Side-chain swaps in a minibinder for a Streptomyces DUF3467 protein

The target is a DUF3467 domain-containing protein from Streptomyces.

Target sequence: MIFRFTVDSANGSVSLTAEPVVLRSKSDDPQQTISIRISPRRAALYIPLDRIEELLTGIRNIVGQAHD

Starting binder sequence: SKERKRIIKRKGKKLFKFFKESGVRFEFEDKFESEDEFLLFIYRLAKLILVAANIYGGENDFSELYHVDENGNITMTEEQLDELTDRLLKKLQ

Backbone model:
Amino acid sequence: MIFRFTVDSANGSVSLTAEPVVLRSKSDDPQQTISIRISPRRAALYIPLDRIEELLTGIRNIVGQAHD
Amino acid sequence: SKERKRIIKRKGKKLFKFFKESGVRFEFEDKFESEDEFLLFIYRLAKLILVAANIYGGENDFSELYHVDENGNITMTEEQLDELTDRLLKKLQ
Repeated sequence: MIFRFTVDSANGSVSLTAEPVVLRSKSDDPQQTISIRISPRRAALYIPLDRIEELLTGIRNIVGQAHD
Repeated sequence: SKERKRIIKRKGKKLFKFFKESGVRFEFEDKFESEDEFLLFIYRLAKLILVAANIYGGENDFSELYHVDENGNITMTEEQLDELTDRLLKKLQ
């Protein structure tokens, strides 16, 4: 587990945990990822390790866009 | 407000498309009750990822905006998440 992160709000808490996960498919090339698990909604994301910096840059750009 | 929600939903759509193009794989056990609920969740999740990466992976000068418990877990309110996000965006201007 790389981190555990909780946000409390008037509408309830959301918790994230992250850990490295190797995803395997029918191919011989396993994919290295960071798994982010979210509760209480019970969701998971798998982020390719080689794309994490691209992902963070894109998130910054989109979240930071000014109002139309 | 309605306008703020509309902007957040538009950003949620952009974020979801971007996540899929970046190779992010999603697994959801529960159904969302509406597209609006899903898009707000995606937007909130993006902020969480951005803030978490800053705290765990970099120089974070905003430690007064969150709490670290005895087990190393980080907690904050939704308002603190929004403030952290805003400060991170300004830092990168």

All structures here are computed, and every gain, loss or preservation of binding is a prediction rather than a measurement.

1. The binder swap D30E appears, in the model, to make no difference to binding. Position 30 lies in a loop that only grazes the target's P40, R41 and R42. Glutamate keeps the negative charge and adds reach, but engages these residues no more closely than aspartate does. The starting design remains the running best.

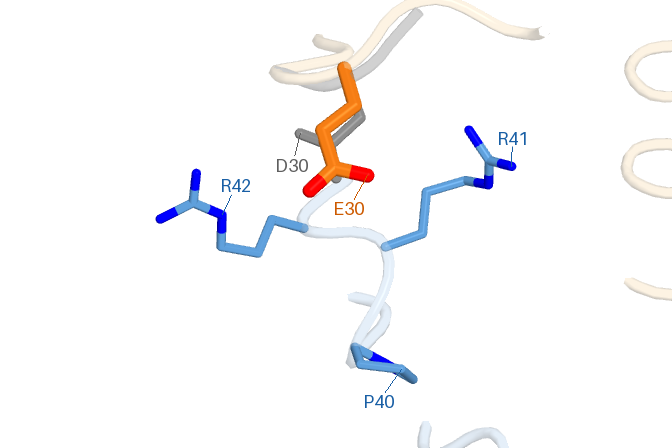
D30E beside the target's P40, R41 and R42, with the old side chain gray, the new one orange and target residues blue. The close-ups each come from a single predicted structure, whose polar contacts are dashed; the text goes by what most predictions agree on, which may be fewer bonds.

2. With R10M+A53S in place, predicted binding stays level. In the binder's first helix, R10 forms a salt bridge with the target's terminal D68, whereas methionine finds no lasting partner. In the second helix, serine rests against the target's L56 just as alanine does. The salt bridge seems dispensable, perhaps because a charge pair at a chain end competes with water. Neither swap is kept.

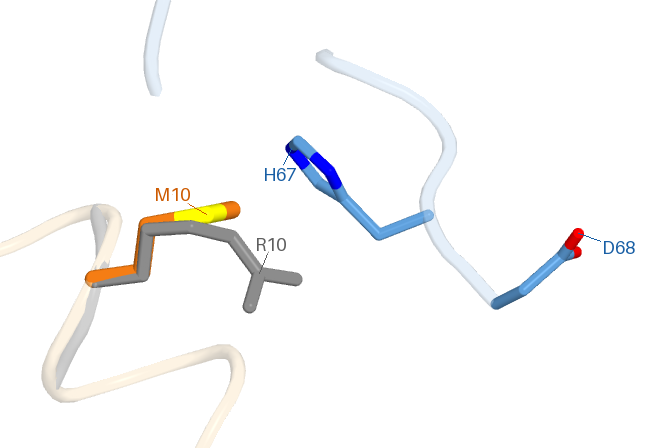
R10M with the target's H67 and D68.

3. Following F28L+I55S, the target is expected to be bound less well than by the running best. Leucine preserves the contact between the binder's first strand and the target's A43. In the second helix, however, serine only brushes the target's F3 and F5, where isoleucine lies against F5, and the binder's Y56 loses its hydrogen bond to the backbone of target R4. Weaker nonpolar cover of F5 is a plausible cause, but the smaller side chain at 28 may also contribute. Both swaps are dropped.

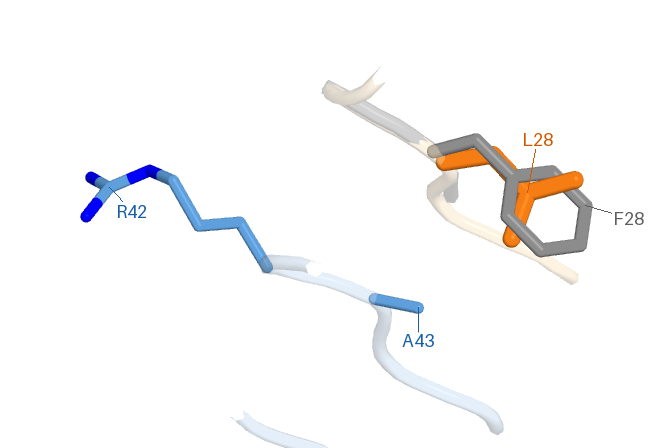
F28L with the target's R42 and A43.

4. The next design carries S22V+L50W, and its predicted affinity improves. In the binder's first helix, S22 hardly reaches the target, while valine sits against target R51, E54 and L55, with a backbone hydrogen bond to R51. In the second helix, tryptophan keeps leucine's contacts with target I59 and R60 and extends to L56. Both swaps offer more nonpolar surface to the target's helix, which probably explains the gain, although their shares cannot be separated. This design becomes the running best.

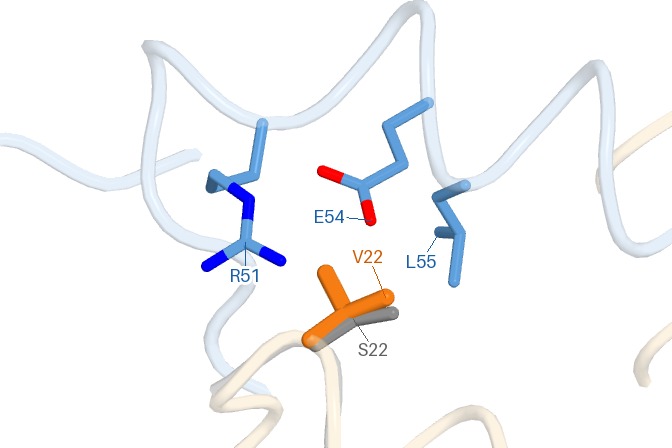
S22V with the target's R51, E54 and L55.

5. For V22S+E27R, computed binding holds steady. Restoring serine gives up valine's contacts. In the binder's first strand, arginine loses the hydrogen bond and packing that E27 makes with target Y46, but retains the backbone pairing with target A44. Since W50 is still present, the result hints that it matters more than V22 to the preceding gain, though E27R could be masking a loss. The running best keeps V22 and E27.

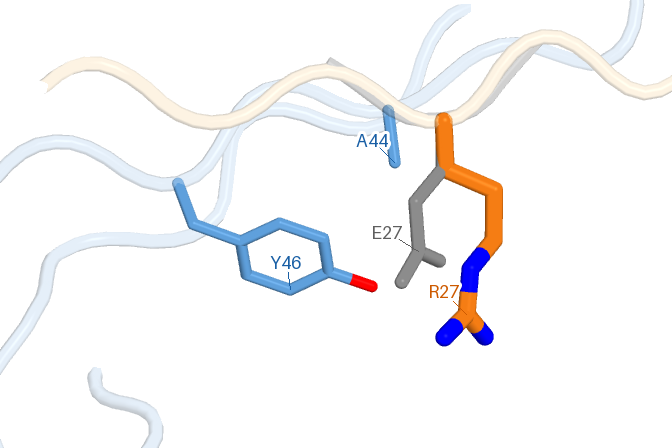
E27R with the target's A44 and Y46.

6. As modelled, I74L+L92R is neutral for binding. In the binder's third strand, leucine preserves both the contact with target F5 and the backbone hydrogen bonds to R4 and T6. In the third helix, arginine replaces L92's packing and backbone hydrogen bond to target R60 with a close approach of like charges. The binder's L89 takes up those contacts and its D30 forms a salt bridge with target R42, which may offset any repulsion. The swaps are not retained.

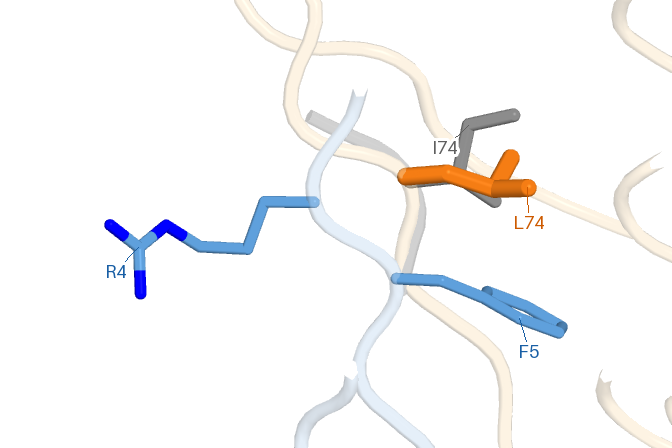
I74L with the target's R4 and F5.

7. With I7V in the binder's first helix, predicted binding is unchanged. In the running best, I7 has no persistent partner, while valine touches the target's H67. As in design 2, altering a contact with the target's tail seems to count for little. I7 stays.

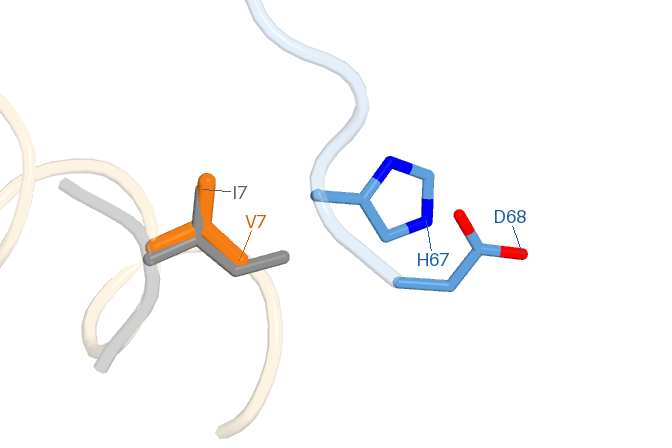
I7V with the target's H67 and D68.

8. After F19K+Y56N, the target is predicted to be bound far more weakly than by the running best. No reliable arrangement of the complex emerges, so the new contacts cannot be described. In the running best, F19 of the first helix meets target L45, L55 and I59, and Y56 of the second helix lies against target F3. Lysine would bring a charge into a hydrophobic cluster, and asparagine would remove an aromatic surface. Either could account for the loss, and both are rejected.

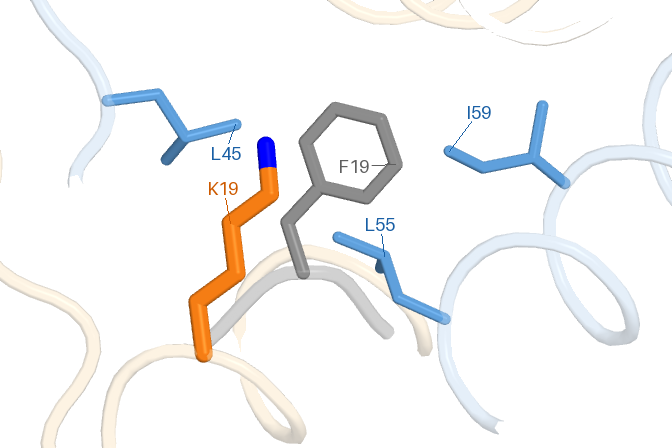
F19K with the target's L45, L55 and I59.

9. The swap W50F is tested alone, and predicted affinity is maintained. Phenylalanine still covers the target's I59 and R60 but no longer reaches L56, so that extra contact appears unnecessary. Read with designs 4 and 5, this suggests that an aromatic ring suits the position, with no particular need for tryptophan's larger one. W50 remains in the running best.

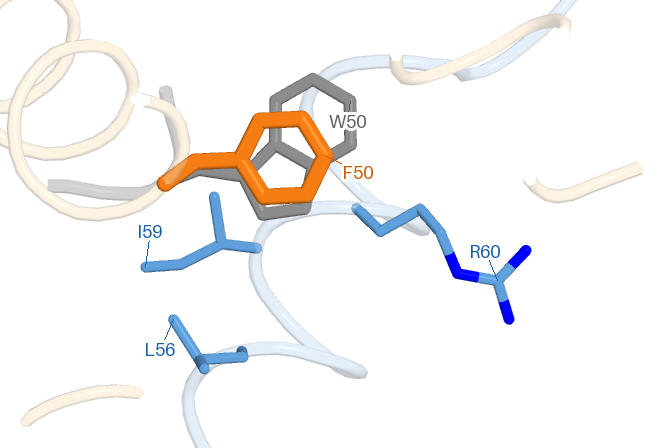
W50F with the target's L56, I59 and R60.

10. With L81F, computed binding goes up. In the binder's third helix, leucine touches only target V7, whereas phenylalanine spans F5 and V7. These side chains project from the same face of a target strand, and a broad ring probably covers them more completely. The gain belongs to this swap alone, and comes even though the binder's F41 loses contact with target I38 and its L48 with target V7. This design becomes the running best.

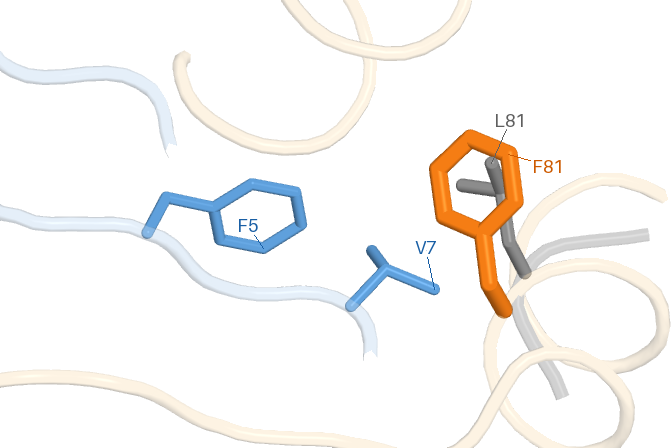
L81F with the target's F5 and V7.

11. On the computed evidence, L92M neither helps nor harms binding. Methionine, also in the third helix, still lies along target R60, although the backbone hydrogen bond disappears. Arginine is likewise tolerated here in design 6, so this position near the binder's end seems undemanding. L92 is retained.

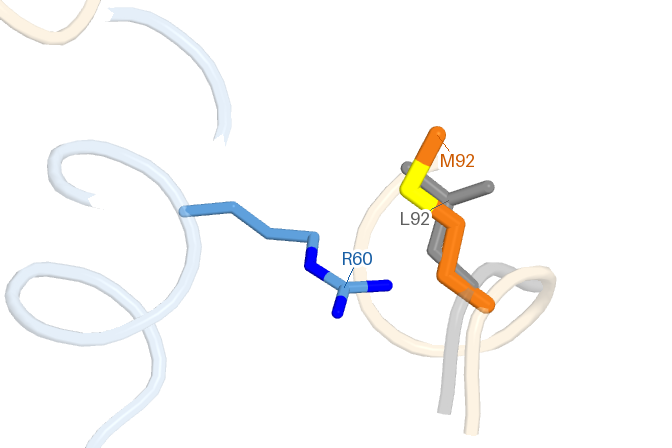
L92M with the target's R60.

12. With G57R in the binder's second helix, modelled binding stays level. Glycine makes no sustained contact, and arginine forms a salt bridge with target E53. Meanwhile, the binder's Y56 loses its hydrogen bond to the backbone of target R4, and several nonpolar contacts shift. The new charge pair may merely repay these changes and the cost of displacing water. The swap is not carried forward.

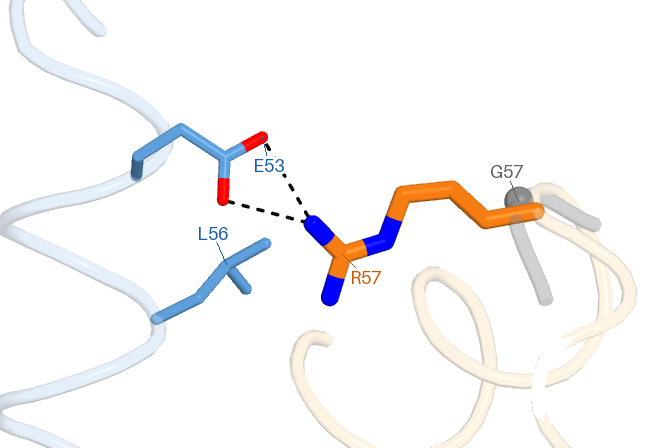
G57R with the target's E53 and L56.

13. Following F41Y+E78D, the target should, by prediction, be held less well than by the running best. Tyrosine in the binder's second helix rests against target R41, as phenylalanine does. In the third helix, the shorter aspartate keeps the backbone hydrogen bond with target D8 but touches S9 in place of V7. The added hydroxyl or the lost cover of V7 may be responsible, but these modest contact changes do not settle the matter. Both swaps are discarded.

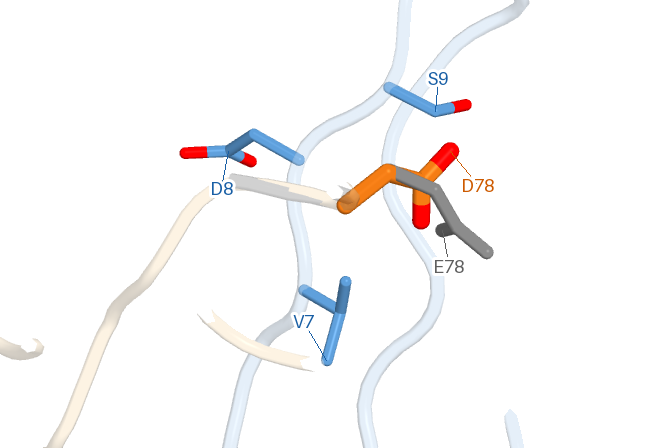
E78D with the target's V7, D8 and S9.

14. The next design carries F41D, and its predicted affinity worsens. Aspartate forms a salt bridge with target R41, but this evidently does not replace what the ring provides. The binder's L48 also loses target L16, and its E78 loses target V7. Both replacements tried at position 41 add polarity and occur in designs that rank lower, so a wholly nonpolar side chain probably fits best, although only aspartate is tested alone. F41 stays.

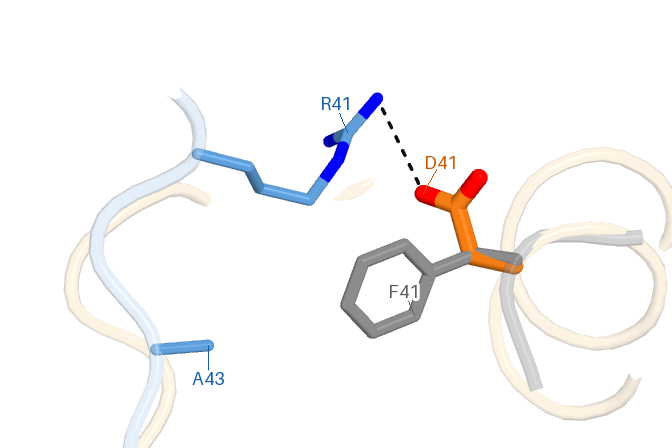
F41D with the target's R41 and A43.

15. For E27I+A52S, computed binding is about the same. Isoleucine cannot hydrogen-bond to the side chain of target Y46, but still lies against it and keeps the backbone pairing with A44. As in design 5, the strand's backbone seems more important than this side chain. In the second helix, serine retains alanine's contact with target F5 and loses F3. The L16 and V7 contacts lost in design 14 vanish here too, making them an unlikely explanation for that decline. Neither swap is adopted.

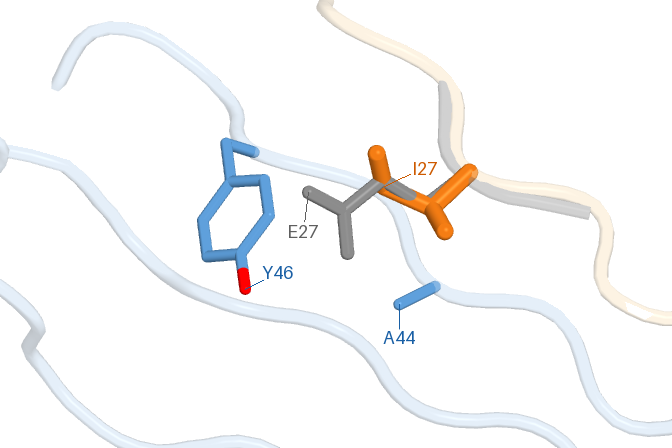
E27I with the target's A44 and Y46.

16. In the model, V22F+E37Y is a large loss for binding. Phenylalanine keeps valine's contacts with target R51, E54 and L55, although the binder's nearby F18 and F19 lose target E54 and L45, respectively. In the second helix, tyrosine abandons E37's salt bridge with target R41, which the binder's E33 takes over. Crowding at position 22 or loss of the original charge pair may contribute, but the contacts do not explain so large a fall. Both swaps are rejected.

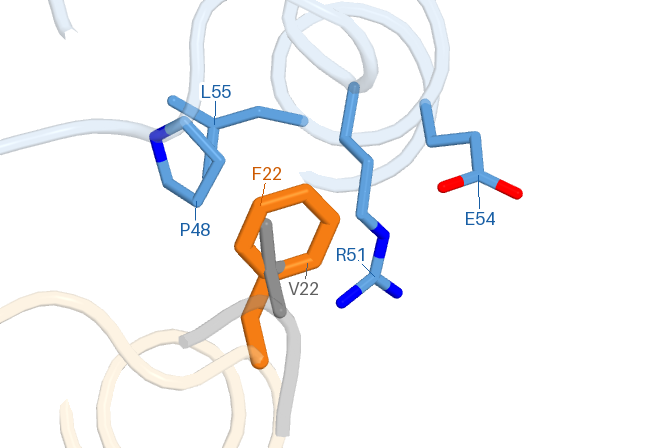
V22F with the target's P48, R51, E54 and L55.

17. With V24D in place, predicted binding falls. From the loop before the binder's first strand, valine contacts the target's hydrophobic L45 and I47. Aspartate instead touches target L23 and P48 and forms a backbone hydrogen bond with Y46, while the binder's V22 loses target L55 and its hydrogen bond to R51. The charge probably fits this nonpolar patch poorly and displaces the loop. V24 is kept.

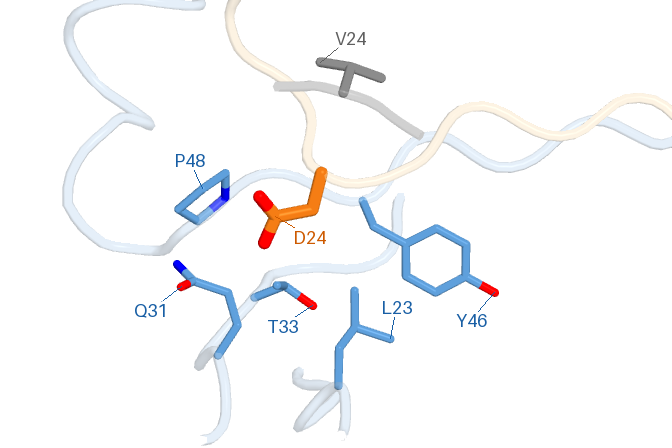
V24D, with the old binder laid onto the new pose and the target's L23, Q31, T33, Y46 and P48 drawn.

The best design overall is design 10, which carries S22V+L50W+L81F. Its interface is modelled with confidence, and it is predicted to bind far better than the starting design.

Final binder sequence: SKERKRIIKRKGKKLFKFFKEVGVRFEFEDKFESEDEFLLFIYRLAKLIWVAANIYGGENDFSELYHVDENGNITMTEEQFDELTDRLLKKLQ

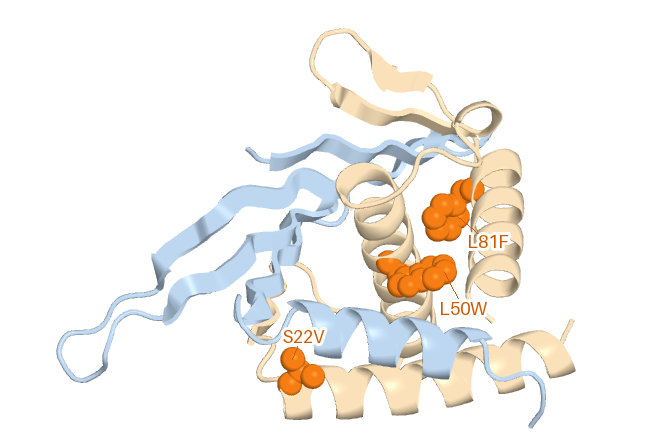
The final complex, with the target pale blue, the binder pale orange and side chains that differ from the start as orange spheres.

The predictions favor nonpolar cover of two target surfaces. One comprises F3, F5 and V7, met by the binder's A52, Y56, I74, M76 and F81, with the clearest evidence for an aromatic ring at 81. The other runs from target L45 and I47 along the helix bearing L55, I59 and I62. Here the favored binder has hydrophobic L15, F18 and F19, a small side chain at 22, nonpolar V24, and tryptophan or phenylalanine at 50. Backbone pairing accompanies both surfaces, joining binder positions 25, 27 and 29 to target Y46, A44 and R42, and positions 74, 76 and 78 to target R4, T6 and D8. Beside target R41, the predictions favor keeping the binder's F41 and, less certainly, E37.

Binder positions 7, 10, 27, 30, 57 and 92 appear tolerant, and an extra peripheral salt bridge brings no predicted gain. The clearest swaps to avoid put aspartate at 24 or 41. The pairs F19K+Y56N and V22F+E37Y are strongly disfavored, and F28L+I55S and F41Y+E78D less so, although no single member of these pairs can be assigned the blame.